Substitutions in a nanobody designed against GH18144

The target was GH18144 from Deinococcus, possibly a single domain of it: MTYQREKLWRVAADEPATPEGCATVLRIMRAHGRPMSLSLIVGRAAPMSARLVAACISDLIVMQEEVSINDAELFELERP

The starting nanobody, numbered sequentially along its chain, was: EVQLVESGGGLVRAGGSLRLSCAASLRTSSSSILAMGWFRQDPGKEREFVAAIRWSDGSTSYPDSVKGRFTISKDNARNAVYLQMNNLKPEDTAVYYCAVLVIDLRRFRIKMYWGQGTQVTVSS

Computed backbone of the complex, before any changes:
Amino acid sequence: MTYQREKLWRVAADEPATPEGCATVLRIMRAHGRPMSLSLIVGRAAPMSARLVAACISDLIVMQEEVSINDAELFELERP
Amino acid sequence: EVQLVESGGGLVRAGGSLRLSCAASLRTSSSSILAMGWFRQDPGKEREFVAAIRWSDGSTSYPDSVKGRFTISKDNARNAVYLQMNNLKPEDTAVYYCAVLVIDLRRFRIKMYWGQGTQVTVSS
Repeated sequence: MTYQREKLWRVAADEPATPEGCATVLRIMRAHGRPMSLSLIVGRAAPMSARLVAACISDLIVMQEEVSINDAELFELERP
Repeated sequence: EVQLVESGGGLVRAGGSLRLSCAASLRTSSSSILAMGWFRQDPGKEREFVAAIRWSDGSTSYPDSVKGRFTISKDNARNAVYLQMNNLKPEDTAVYYCAVLVIDLRRFRIKMYWGQGTQVTVSS
């Protein structure tokens, strides 16, 4: 993890997930079609902040059950 | 590393109540809780979602099977969650696991951690 990414993360306000952000993360994951790292999702979701991406991933995992984390710490789609 | 300590399980008659507690210990200052929740599991079955709370604003989520009977709450200062379980039914018998979703800002990583589980048994 780079110093600049960590510093930007620390100064960003705690952001709640948004329906639009969650939809964007799902779209990115569906388009990729394989498990994705946090870094890859954040890179593809620009200009969404890393904090907003993390909040959306959290909701998708815990509140919506659309996403899971595999043993390699990559995010996967739960299939309906 | 994150450690979870669950407590509050036990044996209760149908219609009774129990309150589960779970405290998370975060070992580094670069880690933050995103959400906490409770899951349950019968032997030989998949883990079932029971309740979750978003850490940022306290929003909660429940499946229909427990809605109206179970209430999750949090204590930010203690990094703890509680599950108040009312009107318990034999079908609620399971091992209950606390889970926490944590972001580690230094490693740029999100990981879910699980407790060791606490048994809840509801007799008819």

Nothing here was measured, and every structure and outcome is a computed prediction.

Against the target, the R54K+K111F variant was predicted to perform far worse than the running best, which at this point was the starting design. The binder's Arg54 in CDR2 had formed a salt bridge with target Asp59, and its Lys111 in CDR3 another with target Glu73. Lysine keeps the charge of arginine with less reach, while phenylalanine gives it up entirely. Disturbing both bridges may have been too much, but the variant could not be placed reliably on the target.

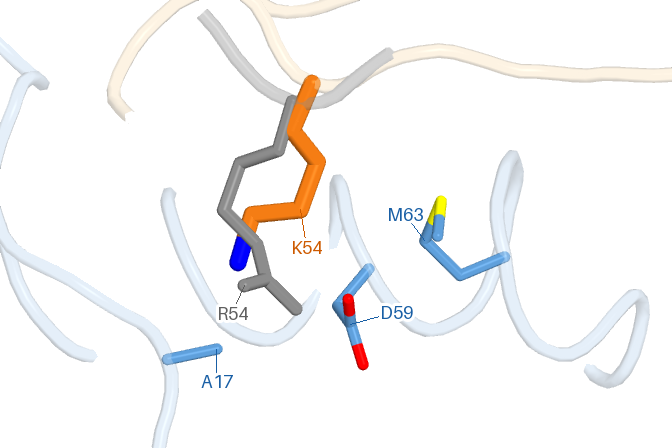
R54K near target Asp59 and Met63, with the old side chain in gray, the new one in orange and target residues in blue. The close-ups each come from a single predicted structure, whose polar contacts are dashed; some don't hold up in repeat predictions, and the text doesn't count them.

For the L101D+R109S+I110F variant, predicted binding deteriorated. All three positions lay in CDR3. Leu101 had rested on target Ser58, Ile61 and Val62, Arg109 had paired with target Glu73, and Ile110 had nestled among target Leu38, Ala54, Ile57 and Phe75. No trustworthy pose emerged. A charge on a greasy surface, a lost ion pair and a bulky ring in a close fit were all plausible liabilities.

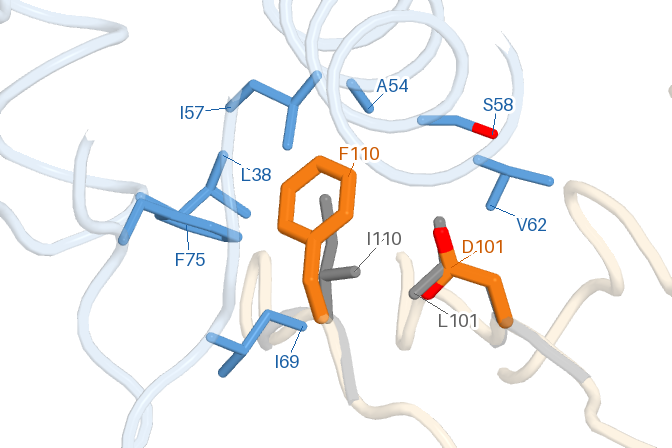
L101D and I110F laid onto the earlier design's pose, near target Leu38, Ile57, Val62 and Phe75.

The computed effect of I103V+F108Y+R109E was to leave target engagement comparable to the running best, which stayed in place. At binder position 103, valine grazed target Ala54 just as isoleucine had. Tyr108 kept the phenylalanine's contacts with target Leu38, Ser39 and Val42, but not Ala50. Glu109 gave up the bridge to target Glu73, a surprisingly harmless charge reversal. New packing may have compensated, since the binder's Lys111 settled against Glu73 and its Leu105 moved from target Trp9 to Ala50 and Arg51.

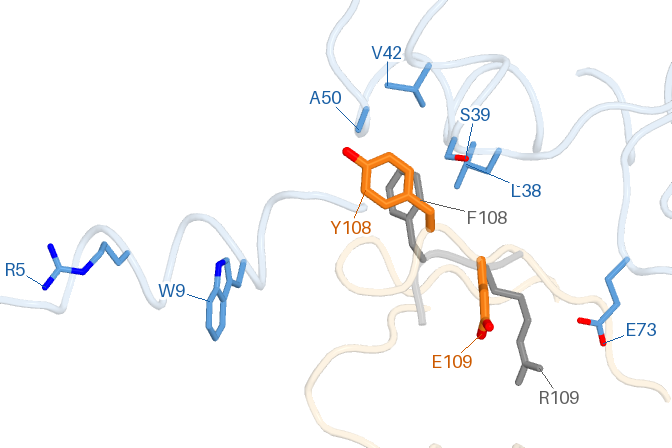
F108Y and R109E with target Leu38, Ser39, Val42, Ala50 and Glu73.

Upon S59V+L105K, the complex was expected to form far less readily than with the running best. The binder's Ser59 in CDR2 had only brushed target Met63, whereas Leu105 in CDR3 had leaned on target Trp9. A lysine there would trade a hydrophobic contact for a positive charge near target Arg10 and Arg51. That was a reasonable suspicion, but with paired substitutions and an uncertain pose, it remained no more than that.

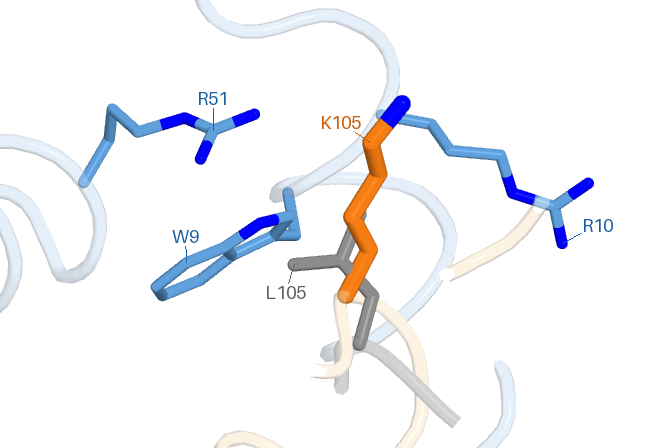
L105K laid onto the earlier design's pose, near target Trp9, Arg10 and Arg51.

Against the target, the R109H+I110L+M112V form also did far worse than the running best in the prediction. In CDR3, histidine replaced the arginine paired with target Glu73, leucine changed the branching of the side chain beside target Ile57 and Phe75, and valine shortened a methionine that had only skimmed target Ile61, Val62 and Ile69. The model gave no dependable arrangement, so the loss could not be traced to any one substitution.

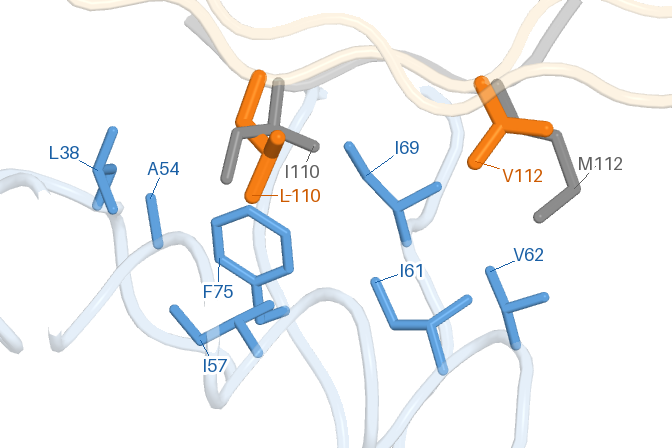
I110L and M112V with target Ile57, Ile61, Val62, Ile69 and Phe75.

For the F108W variant, binding probably persisted unchanged, and the starting design remained the running best. Like tyrosine before it, tryptophan lay against target Leu38, Ser39 and Val42 and let go of Ala50. This patch seemed to accept aromatic rings of different sizes without rewarding the extra bulk.

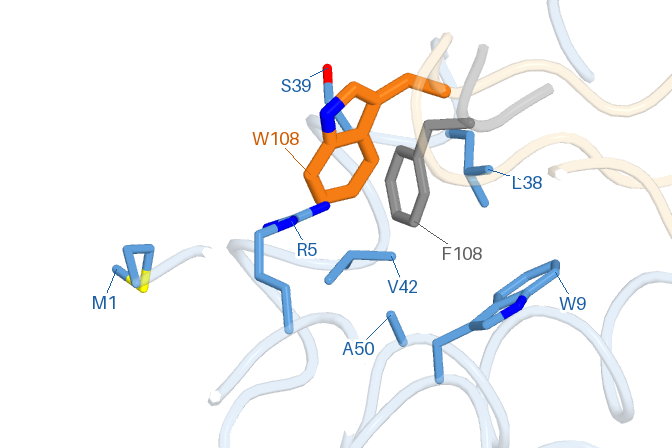
F108W with target Leu38, Ser39, Val42 and Ala50.

The modelled effect of L34F was likewise neutral, and it was not kept. In CDR1, Leu34 had touched target Ser58, and phenylalanine reached Ala55 as well. The binder's Ile103 and Leu105 gained contacts with target Ala54 and Arg51, while its Phe108 lost Ala50. The interface appeared to have been rearranged with no net benefit.

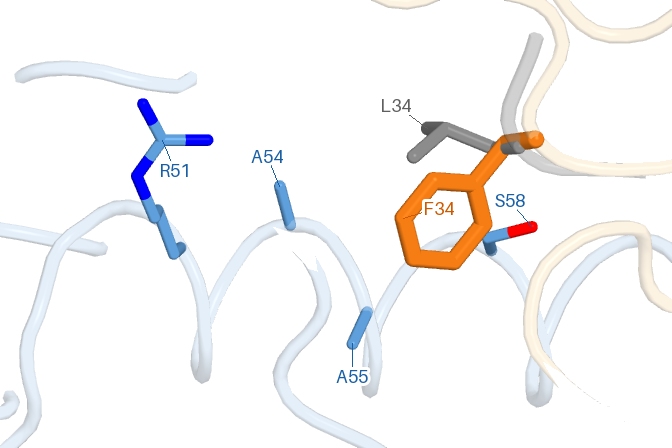
L34F with target Arg51, Ala54, Ala55 and Ser58.

Upon S56L+S61T+F108W, the complex was predicted to form more readily, and this variant became the running best. Two CDR2 serines had made only glancing contacts. Now Leu56 lay against target Asp14 and Pro16, and Thr61, with its extra methyl group, against target Met63. Trp108 sat as it had before. The binder's Leu105 gained target Arg51, and its Arg109 packed less closely on target Glu73 while keeping the salt bridge. Since F108W alone had been neutral, the gain probably came from the added nonpolar surface in CDR2, though the two substitutions there were not separated.

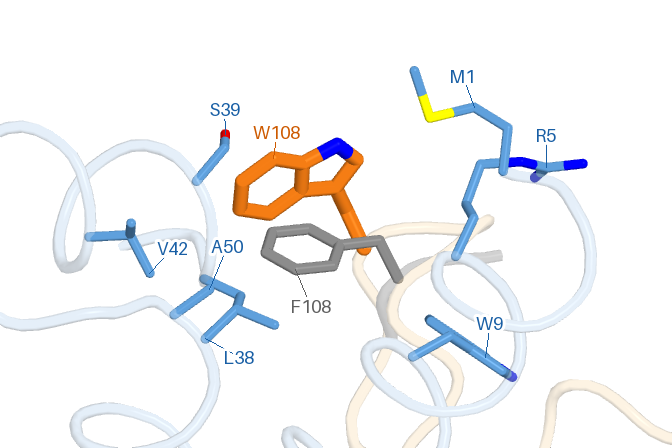
F108W in the S56L+S61T+F108W variant, with target Leu38, Ser39, Val42 and Ala50.

Against the target, the S30T form was computed to be on a par with this new running best, and it was set aside. Ser30 in CDR1 had just reached target Trp9, and threonine made no lasting contact at all. So faint a touch had apparently been worth little.

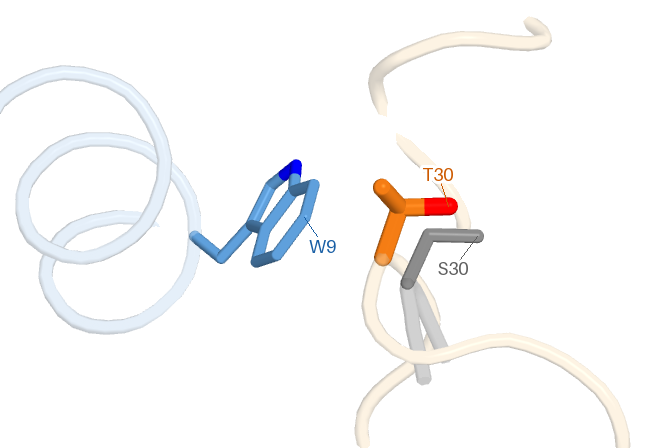
S30T with target Trp9.

For the R106M variant, expected binding stayed about the same, and the arginine was retained. In CDR3, Arg106 had lightly touched target Trp9, and methionine packed properly against it, as a flexible nonpolar chain can on an indole ring. However, the binder's Leu105 lost its contact with target Arg51, so one gain may have offset one loss.

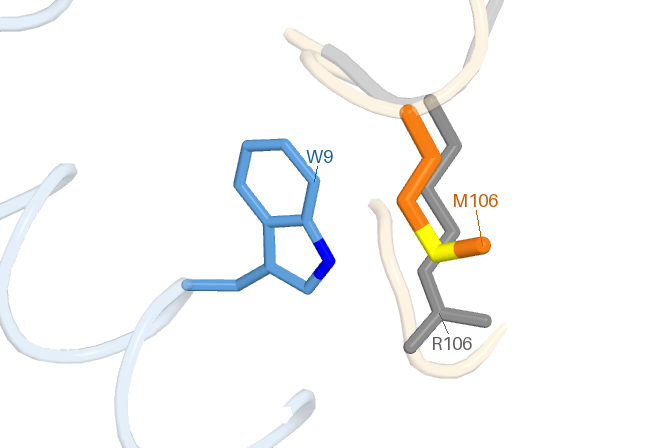
R106M with target Trp9.

The predicted effect of R109G was to reduce engagement relative to the running best. The salt bridge to target Glu73 vanished, and glycine only grazed target Leu38. The binder's framework residue Phe49 also lost target Glu65, and its Leu105 lost target Arg51. Because glutamate at 109 had been tolerated alongside other substitutions, charge was unlikely to be the whole story. Removing the side chain altogether may have loosened CDR3.

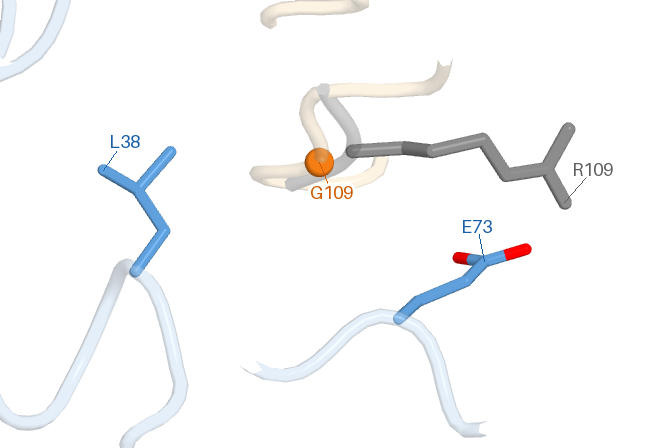
R109G with target Leu38 and Glu73.

Upon M112W, the modelled complex formed far more readily, and the variant took over as the running best. Methionine in CDR3 had only skimmed target Ile61, Val62 and Ile69, whereas tryptophan packed firmly on Ile61 and Val62. The binder's Leu101 yielded those same two contacts, its Phe49 lost target Glu65, and its Lys111 drew closer to target Glu73. The broad, rigid indole presumably covered this hydrophobic stretch of helix better than leucine and methionine together had.

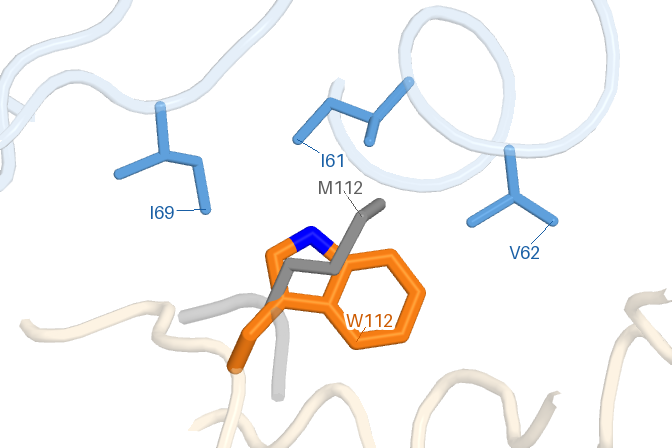
M112W with target Ile61, Val62 and Ile69.

Against the target, the S30A form was predicted to match the running best, and it was not carried forward. Alanine in CDR1 packed on target Trp9, which serine had scarcely reached. As with methionine at binder position 106, closer contact with this tryptophan brought no evident advantage.

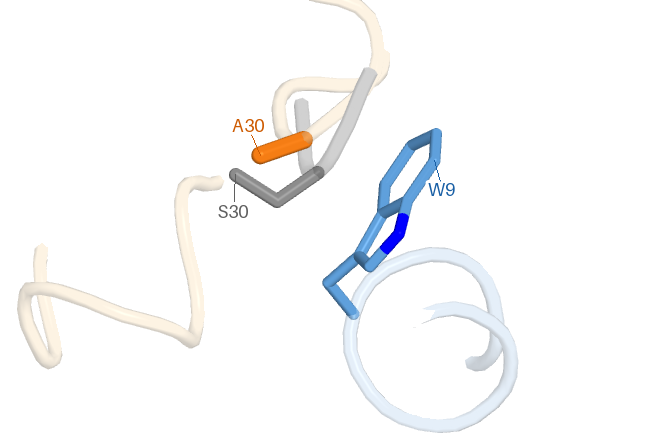
S30A with target Trp9.

For the S29Y+T60F+R109H variant, computed binding fell below that of the running best. In CDR1, Tyr29 reached target Trp9, where serine had made no stable contact. In CDR2, Phe60 remained as marginal to target Met63 as threonine had been. His109, shorter than arginine and mostly uncharged, lost the salt bridge and only brushed target Leu38 and Glu73. Both variants carrying this histidine had fared poorly, which made it a suspect, although it was never tried alone.

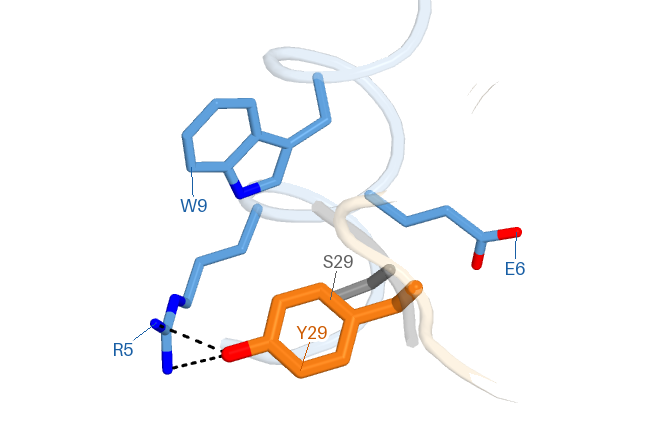
S29Y with target Arg5, Glu6 and Trp9.

The expected effect of T61D was a large drop in engagement relative to the running best. The binder's Thr61 had rested on target Met63. Aspartate gave up that packing and brought a negative charge close to target Glu65. Repulsion between the carboxylates, together with the lost nonpolar contact, was the likely explanation.

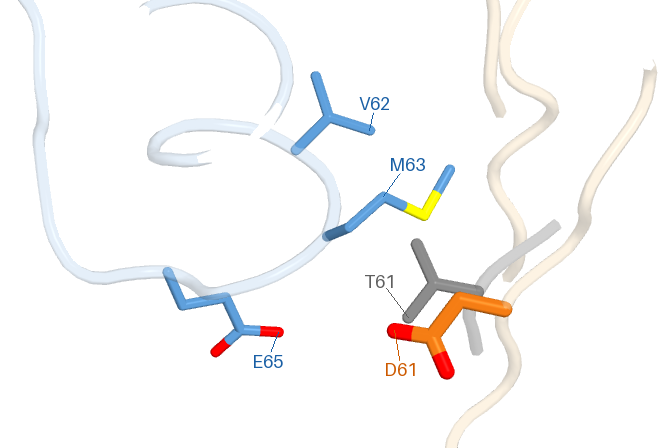
T61D with target Val62, Met63 and Glu65.

Upon S59D, the complex was predicted to form more readily, and this became the running best. At binder position 59 in CDR2, serine and aspartate alike only grazed target Met63, so the contacts did not explain the gain. The same acidic side chain had thus given opposite results just two positions apart.

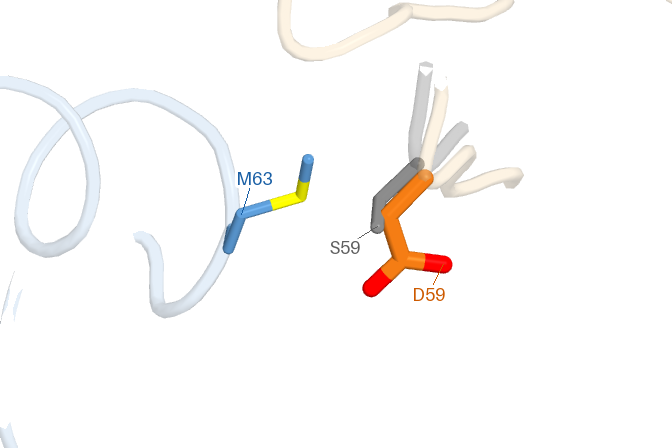
S59D with target Met63.

Against the target, the D59L+I110L form was modelled as performing better than the running best, and replaced it. The binder's Leu59 packed on target Met63, which aspartate had hardly reached, while Leu110 held target Ala54, Ile57 and Phe75 but released Leu38. The new contact with methionine was a plausible source of the gain, though neither substitution was isolated. Leucine at 110 had also been part of R109H+I110L+M112V, so that earlier setback probably depended on the accompanying substitutions.

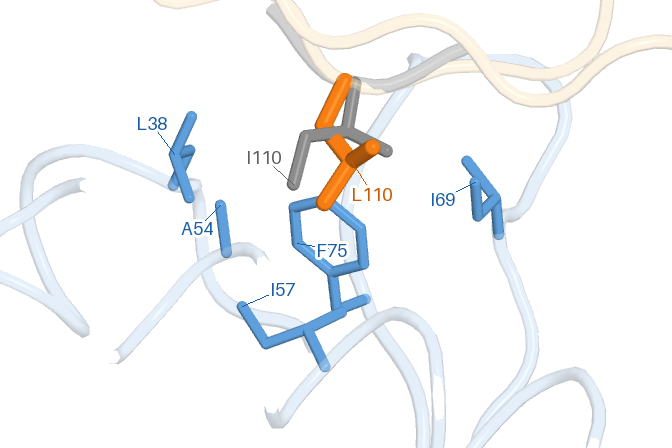
I110L with target Leu38, Ala54, Ile57, Ile69 and Phe75.

This variant was the best overall, with a confidently modelled interface and far better predicted binding than the start. It carried S56L+S59L+S61T+F108W+I110L+M112W, and its sequence was: EVQLVESGGGLVRAGGSLRLSCAASLRTSSSSILAMGWFRQDPGKEREFVAAIRWLDGLTTYPDSVKGRFTISKDNARNAVYLQMNNLKPEDTAVYYCAVLVIDLRRWRLKWYWGQGTQVTVSS

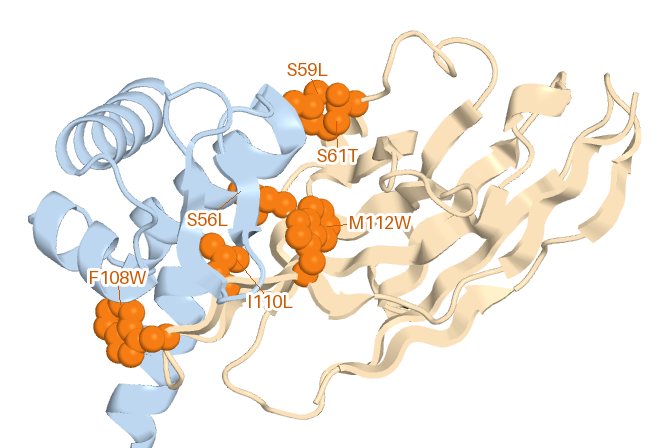
The whole final complex, with the target in pale blue, the binder in pale orange and side chains that differ from the start as orange spheres.

Taken together, the predictions favored nonpolar coverage of the target's helical surface from Ala50 to Met63. The clearest single gain came from tryptophan at binder position 112, over target Ile61 and Val62. Position 110 suited isoleucine or leucine against target Ala54, Ile57 and Phe75, and position 108 accepted any of the three aromatics tried against target Leu38, Ser39 and Val42. The binder's Leu34, Ala35, Leu101, Ile103 and Leu105 completed this cover. In CDR2, the favored arrangement put leucine at 56 on target Pro16, and leucine at 59 and threonine at 61 on target Met63, although the gain with aspartate showed that 59 need not be hydrophobic.

Around that core, the predictions favored keeping positive side chains opposite the target's acids, with binder Arg54 at target Asp59 and binder Arg109 and Lys111 at target Glu73. Binder Arg106 met target Glu6 in the final model, though methionine had served as well earlier. The clearest things to avoid were aspartate at binder position 61, beside target Glu65, and glycine at 109. Charges at 101 or 105 and histidine at 109 looked risky, but only on the evidence of combined substitutions, and extra packing on target Trp9 brought no predicted reward.